# A minibinder against a Pedobacter sigma factor

The binder covered a largely helical surface of an ECF-subfamily RNA polymerase sigma-70 factor from Pedobacter, where aromatic and aliphatic side chains lay among charged and polar ones. All structures and binding effects described here were computed rather than measured.

Target sequence: MVSNHKTDKQLLEALCLGDETAFRNLFNRHWEALFAFVSRMVGEDEQARDIVQNTFIVVWKNRNQLIIGDSLMPYLIKVARNETISLFRKNKVRLDGMELLARDLHAVENPENLFITKELNATIEVEMIKMPMSMKKCFQLSRYENKSIRDIAKELSLSEQTVKNNISEALNRLRKRIKLT

Starting binder, 93 residues: SESPAERLVRRLARRNKARKRSSLKDLIEANREEFLAFFSSEDSSDDESQDELIDLLSEQFGGKDLSAFKAMRSGFPGFSAREYLRQLIRLAE

A model of the two together, with the target as the first chain:
Amino acid sequence: MVSNHKTDKQLLEALCLGDETAFRNLFNRHWEALFAFVSRMVGEDEQARDIVQNTFIVVWKNRNQLIIGDSLMPYLIKVARNETISLFRKNKVRLDGMELLARDLHAVENPENLFITKELNATIEVEMIKMPMSMKKCFQLSRYENKSIRDIAKELSLSEQTVKNNISEALNRLRKRIKLT
Amino acid sequence: SESPAERLVRRLARRNKARKRSSLKDLIEANREEFLAFFSSEDSSDDESQDELIDLLSEQFGGKDLSAFKAMRSGFPGFSAREYLRQLIRLAE
């Protein structure tokens, strides 16, 4: 086997099974891009390095409970922004900057890559119980089985537009409950 | 002879016996100056000495999963002793 390029999801799964090399690979893949992003927010290299380190420590500590889509980067950005807000509060930085970061956290949400922590998973389960069955099935097939709109429509005997509407409404309900909007 | 990492861990173990049991985080914070000296000393600041320290802490003081320390070190430019200490404390939490 000459090489095996693993996805972020595959690397996270390997990490959960105890493969510490997988964590090194995730870190090496993403830290420069994350550092560049954080550096624009804080403007000081030591603080940026600290935030990047803390962000990956969060990944490390939550590795057994973390669910991601195609890339770890959206999760990393969300955690890094939260760490930056926490740093600004600790250093008594003006709240105007923190309000802009909070607004940007809503903007970086990707409906296709909804991530879940242990705390968020319990919240998502409660909201899914409340959903009409058709909406719940559309959301589950889209997010957990990665099926296309067309395939979901075929499986459930629904139009593609109905599937799109169900997924959009499911995401809207989840955003409202977990404060992503 | 005794490596710098072994010496530090031995001192920590002795102090931990002389105090009520502390978390690894609390023990590291109570001994900040010795950890800073370890991470800044030419005798002990190299990657091999740091790896030995991480392994000994994990074995001796409660099986905390500190292996991320090694992984993150390999990706960044060299850290200051203060940065290494902050990282270690965060991992020990």
């Amino acid at each position: 086997m000459v090489s095996n390029h693993k996805t972020d999801k595959q690397l996270l799964e390997a990490l959960c099974l105890g493969d510490e090399t997988a964590f090194r690979n995730l870190f090496n893949r993403h830290w420069e891009a994350l550092f560049a992003f954080v550096s624009r927010m804080v403007g000081e290299d030591e603080q940026a390095r600290d935030i990047v380190q803390n962000t990956f420590i969060v990944v490390w500590k939550n590795r057994n409970q973390l669910i991601i889509g195609d890339s770890l980067m959206p999760y990393l950005i969300k955690v890094a922004r939260n760490e930056t807000i926490s740093l600004f509060r600790k250093n008594k930085v003006r709240l105007d900057g923190m309000e802009l970061l909070a607004r940007d956290l809503h903007a970086v949400e990707n409906p296709e890559n909804l991530f879940i922590t242990k705390e968020l998973n319990a919240t998502i389960e409660v909201e899914m119980i409340k959903m009409p069955m058709s909406m719940k099935k559309c959301f589950q097939l889209s997010r957990y089985e990665n099926k296309s709109i067309r395939d979901i429509a075929k499986e459930l005997s629904l139009s593609e537009q109905t599937v799109k509407n169900n997924i959009s409404e499911a995401l809207n309900r989840l955003r409202k409950r977990i404060k992503l909007t | 002879s005794e490596s710098p990492a072994e010496r530090l861990v031995r001192r920590l173990a002795r102090r931990n016996k002389a105090r009520k049991r502390s978390s690894l985080k609390d023990l590291i914070e109570a001994n900040r100056e010795e950890f800073l000296a370890f991470f800044s000393s030419e005798d002990s600041s190299d990657d091999e000495s740091q790896d030995e320290l991480i392994d000994l802490l994990s074995e001796q003081f409660g099986g905390k999963d500190l292996s991320a320390f090694k992984a993150m070190r390999s990706g960044f430019p060299g850290f200051s002793a203060r940065e290494y200490l902050r990282q270690l404390i965060r991992l020990a939490e």

The binder's fifth helix and flanking loops faced target Phe23, Phe27, Trp31 and Trp60, while its sixth helix ran past target Glu46, Asp50 and Ile57. Each mutant was built from and compared with the best design so far, the working design. Below, mutated residues belong to the binder and their contact partners to the target.

## Phenylalanine 76 to methionine and glutamine 87 to methionine

Loop residue Phe76 lay against Phe27, Trp31, Arg49 and Val52, while Gln87 in helix 6 grazed Gln53 and Ile57. With both mutations in place, the binder was predicted to outbind the starting design. Met76 kept the same partners, Met87 packed against Gln53 with a backbone hydrogen bond, and binder Pro77 and Gly78 gained contacts. Flexible methionines may have fitted more closely, though neither was tested alone. Both were carried forward.

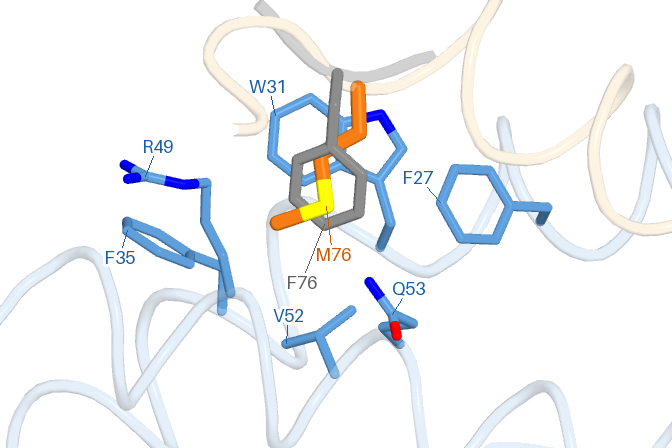
Phenylalanine 76 to methionine near target Phe27, Trp31, Arg49 and Val52, with the old side chain gray, the new orange and target residues blue. Each close-up shows one of several predicted models, with close polar atoms joined by dashes; the text goes by what most predictions agree on, which may be fewer bonds.

## Glutamate 83 to tyrosine and leucine 91 to tyrosine

In helix 6, Glu83 formed a salt bridge with Arg49 near Glu46, and Leu91 touched Ile57. The mutant behaved in the model as a severely compromised binder. It could not be placed reliably on the target, so no contacts explained the loss.

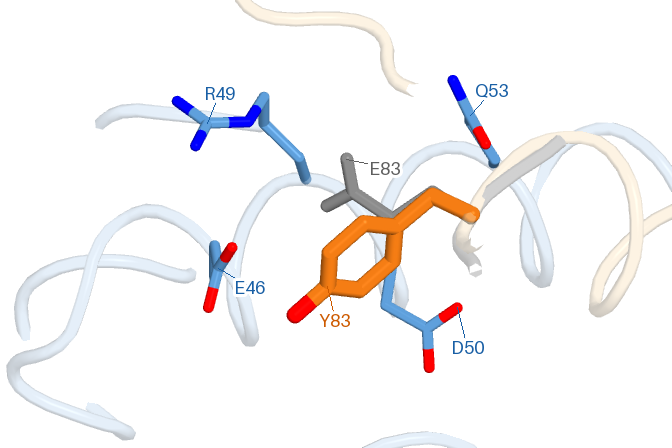
Glutamate 83 to tyrosine near target Glu46 and Arg49.

## Serine 67 to lysine and glycine 75 to tryptophan

In helix 5, Ser67 hydrogen-bonded to Glu20, and the Gly75 backbone to Trp31. The predicted effect on binding was unfavorable. Lys67 gained a salt bridge with Glu20, but Trp75 pressed against residues already covered by binder Met76, and binder Pro77 and Gly78 lost contacts. The indole may have crowded this loop.

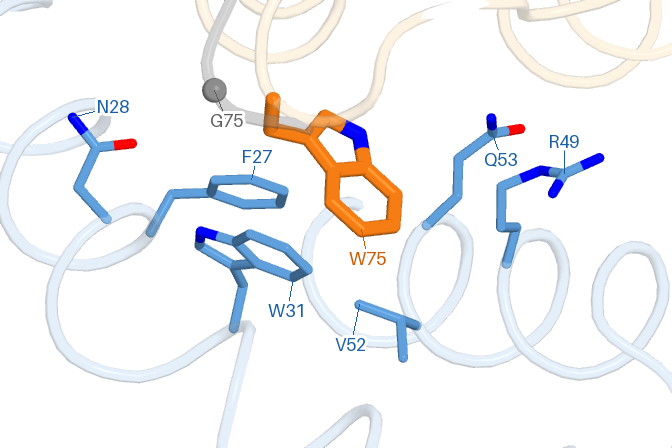
Glycine 75 to tryptophan near target Phe27 and Trp31.

## Methionine 72 to glutamine and methionine 87 to histidine

Met72 in helix 5 rested on Phe23, Phe27, Gln53 and Ile57, and Met87 on Gln53. The mutant was expected to bind far less strongly. Gln72 hydrogen-bonded to Gln53 but left Ile57, while His87 reached Ile57 but lost the backbone bond to Gln53. Burying polar groups against hydrophobic surface probably cost more than the new bonds repaid.

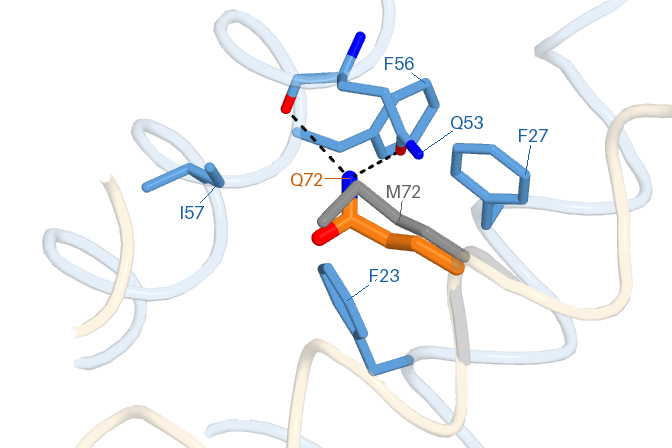
Methionine 72 to glutamine near target Phe23, Phe27 and Gln53, with the old binder superimposed on the new pose.

## Alanine 68 to tyrosine

Ala68 in helix 5 nestled against Phe23 and Trp60. With tyrosine in place, the binder was predicted to underperform the working design. Tyr68 added Gln53, Phe56 and Ile57 as partners, but binder Ala71 lost Phe23 and Arg24, suggesting that the ring propped the helix away.

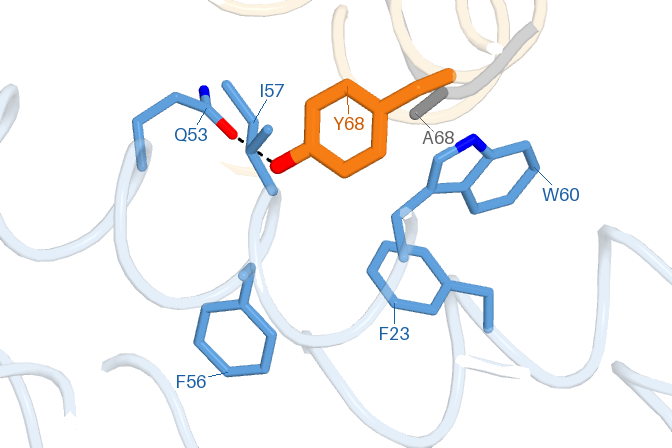
Alanine 68 to tyrosine near target Phe23 and Trp60, with the old binder superimposed on the new pose.

## Arginine 90 to tyrosine

Arg90 in helix 6 lay along Asn54 and Ile57 and formed a salt bridge with the target's Glu83. The mutant was modelled as a compromised binder. Tyr90 preserved the packing but not the salt bridge, so the charge probably mattered.

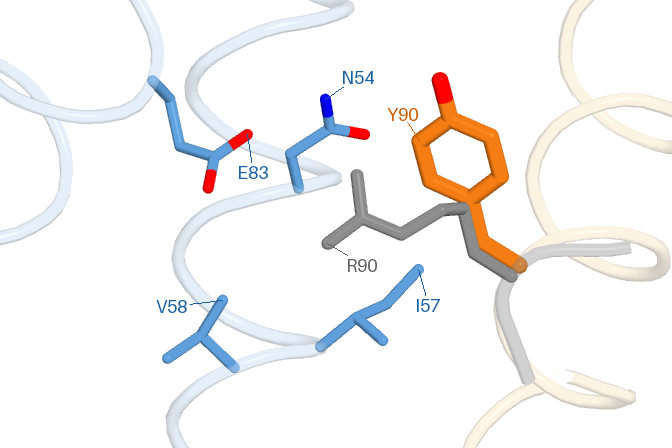
Arginine 90 to tyrosine near target Asn54, Ile57 and Glu83.

## Aspartate 65 to leucine and serine 74 to tryptophan

Loop residue Asp65 touched Trp60 and paired with Arg63, while Ser74 in helix 5 brushed Arg24. The computed effect on binding was strongly unfavorable. Leu65 kept Trp60 without the salt bridge, Trp74 leaned on Arg24, and binder Met72 lost Phe23. Either the missing charge or the added bulk could have been responsible.

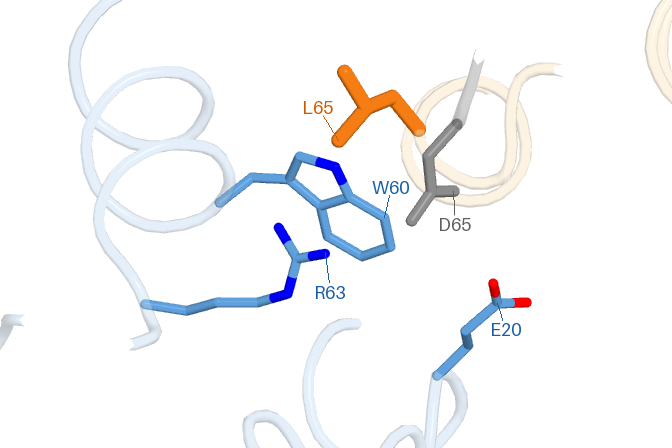
Aspartate 65 to leucine near target Trp60 and Arg63.

## Alanine 68 to glycine

Ala68 presented its methyl group to Phe23 and Trp60. The glycine mutant was predicted to bind less strongly. Gly68 scarcely reached either ring, and glycine also tends to destabilize helices. Together with the tyrosine result, this suggested a space sized for a methyl group.

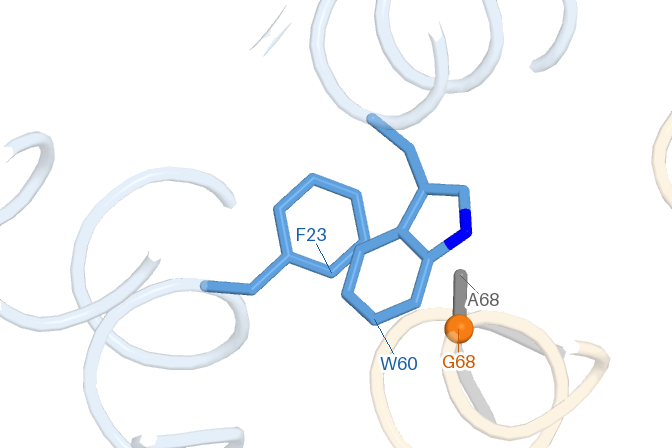
Alanine 68 to glycine near target Phe23 and Trp60.

## Serine 67 to glutamate and methionine 72 to leucine

Ser67 hydrogen-bonded to Glu20, and Met72 spanned Phe23, Phe27, Gln53 and Ile57. With both replaced, the binder was expected to fall short of the working design. Glu67 set a negative charge beside Glu20 and lost the hydrogen bond, while Leu72 exchanged Gln53 for Phe56. Repulsion was a plausible cause, although leucine's branched shape may have contributed.

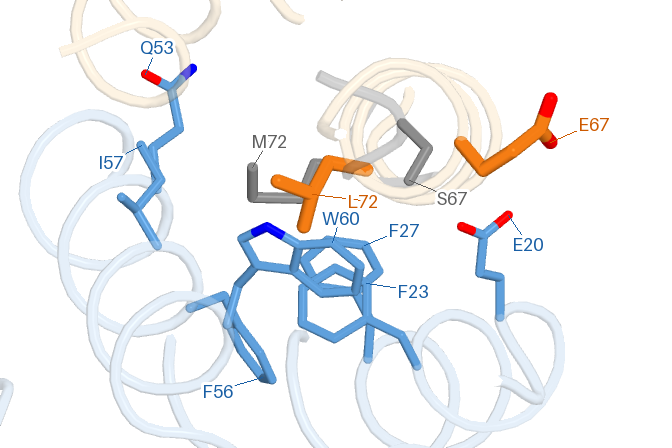
Serine 67 to glutamate and methionine 72 to leucine near target Glu20, Phe23 and Phe27.

## Arginine 82 to valine and methionine 87 to leucine

In helix 6, Arg82 formed a salt bridge with Glu46, and Met87 engaged Gln53. The mutant behaved as a weaker binder in the prediction. Val82 made no lasting contact, and Leu87 gained Ile57 but lost the backbone bond to Gln53. The extra packing apparently did not offset the lost polar interactions.

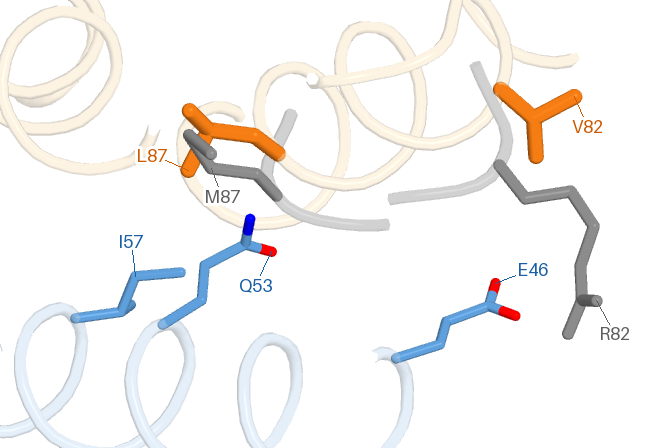
Arginine 82 to valine and methionine 87 to leucine near target Glu46, Gln53 and Ile57.

## Glutamate 83 to arginine

Binder Glu83 paired with Arg49 but lay close to the like-charged Glu46. The predicted effect of reversing its charge was favorable. Arg83 lay along Arg49 and Gln53 and added a hydrogen bond to Gln53. That bond and relief from repulsion by Glu46 probably outweighed the lost salt bridge. The mutation was carried forward.

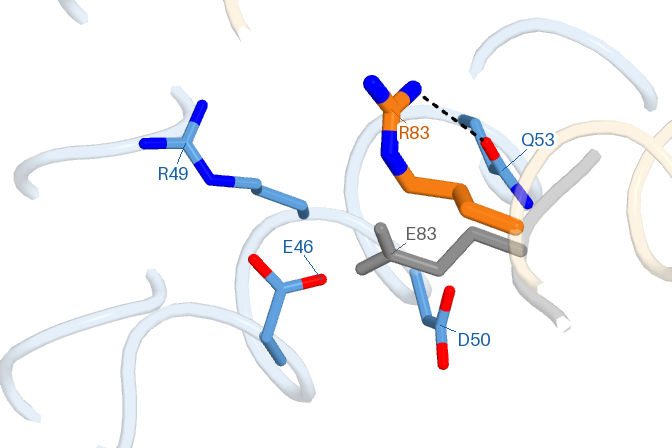
Glutamate 83 to arginine near target Glu46, Arg49 and Gln53.

## Glutamate 6 to arginine and phenylalanine 79 to glycine

Neither Glu6 in helix 1 nor loop residue Phe79 consistently touched the target in the working design. The mutant was predicted to bind more strongly. Neither new residue made steady contact, leaving the gain unexplained. Both mutations were retained.

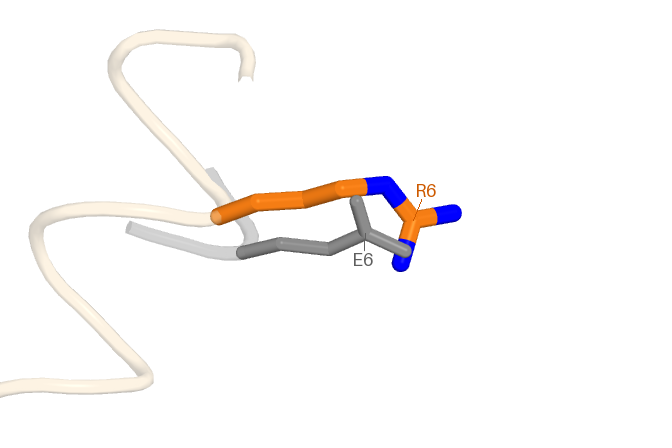
Glutamate 6 to arginine, with no target residue close enough to draw.

## Serine 41 to aspartate

Ser41 occupied a loop without persistent target contact. With aspartate in place, the binder was predicted to roughly match the working design. Asp41 likewise stayed out of the interface, consistent with this result, and was not adopted.

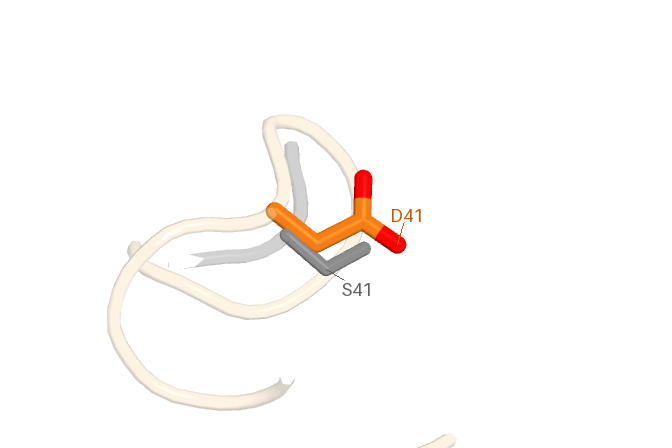
Serine 41 to aspartate, with no target residue nearby.

## Serine 67 to asparagine and methionine 72 to tryptophan

Ser67 still bonded to Glu20, and Met72 touched Phe23, Phe27, Gln53 and Ile57. The mutant was modelled as a much poorer binder. Asn67 preserved the hydrogen bond, whereas Trp72 lost Phe23 and Ile57, making a poorly fitting indole the likelier cause.

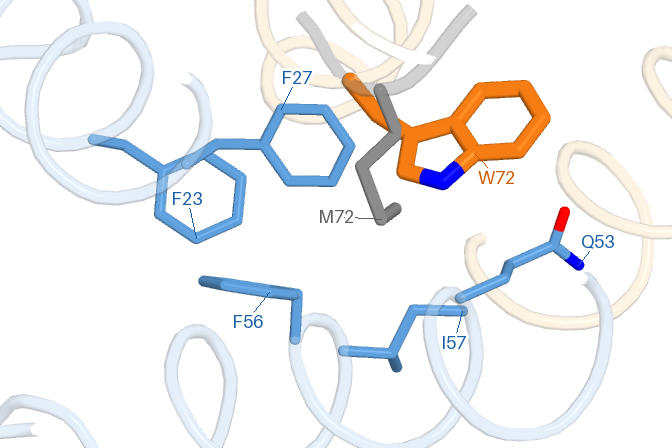
Methionine 72 to tryptophan near target Phe23, Phe27 and Ile57.

## Methionine 76 to alanine

Met76 covered Phe27, Trp31, Arg49 and Val52. The computed effect of shortening it was unfavorable. Ala76 only skimmed Phe27, probably leaving this largely hydrophobic patch unfilled.

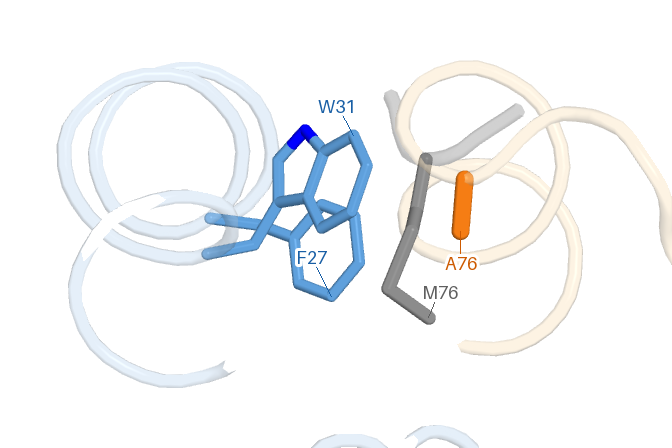
Methionine 76 to alanine near target Phe27 and Trp31, with the old binder superimposed on the new pose.

## The final design and the target's preferences

The best design combined glutamate 6 to arginine, phenylalanine 76 to methionine, phenylalanine 79 to glycine, glutamate 83 to arginine and glutamine 87 to methionine. It was predicted to bind far better than the start, through a confidently modelled interface.

Final sequence: SESPARRLVRRLARRNKARKRSSLKDLIEANREEFLAFFSSEDSSDDESQDELIDLLSEQFGGKDLSAFKAMRSGMPGGSARRYLRMLIRLAE

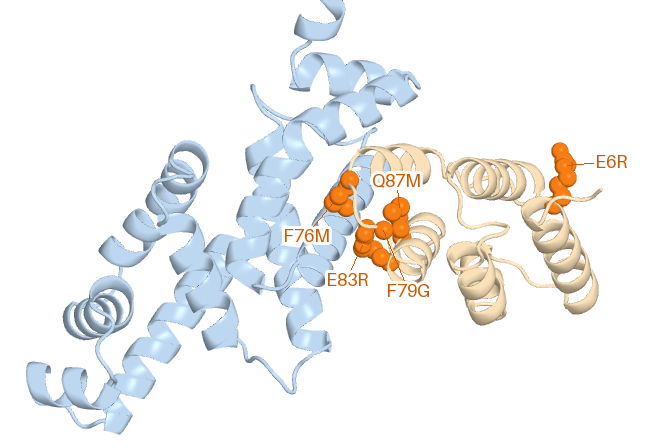
The final complex, with the target pale blue, the binder pale orange and side chains differing from the start as orange spheres.

The predictions favored a closely fitted hydrophobic center on the binder: alanine at 68 against target Phe23 and Trp60, and flexible methionines at 72 and 76 across target Phe23, Phe27, Trp31 and Ile57. Along binder helix 6, they favored methionine at 87 against target Gln53, and arginines at 82, 83 and 90 near the target's acidic residues. Binder Asp65 and Ser67 remained as polar edge contacts, although changes there, as at 72, 82 and 87, were tested only in pairs.

The predictions argued against trimming binder positions 68 or 76, burying a polar group at 72, or adding negative charge beside target Glu20. Every mutant that introduced tyrosine or tryptophan also fared worse, suggesting that this aromatic surface rewarded fit more than bulk.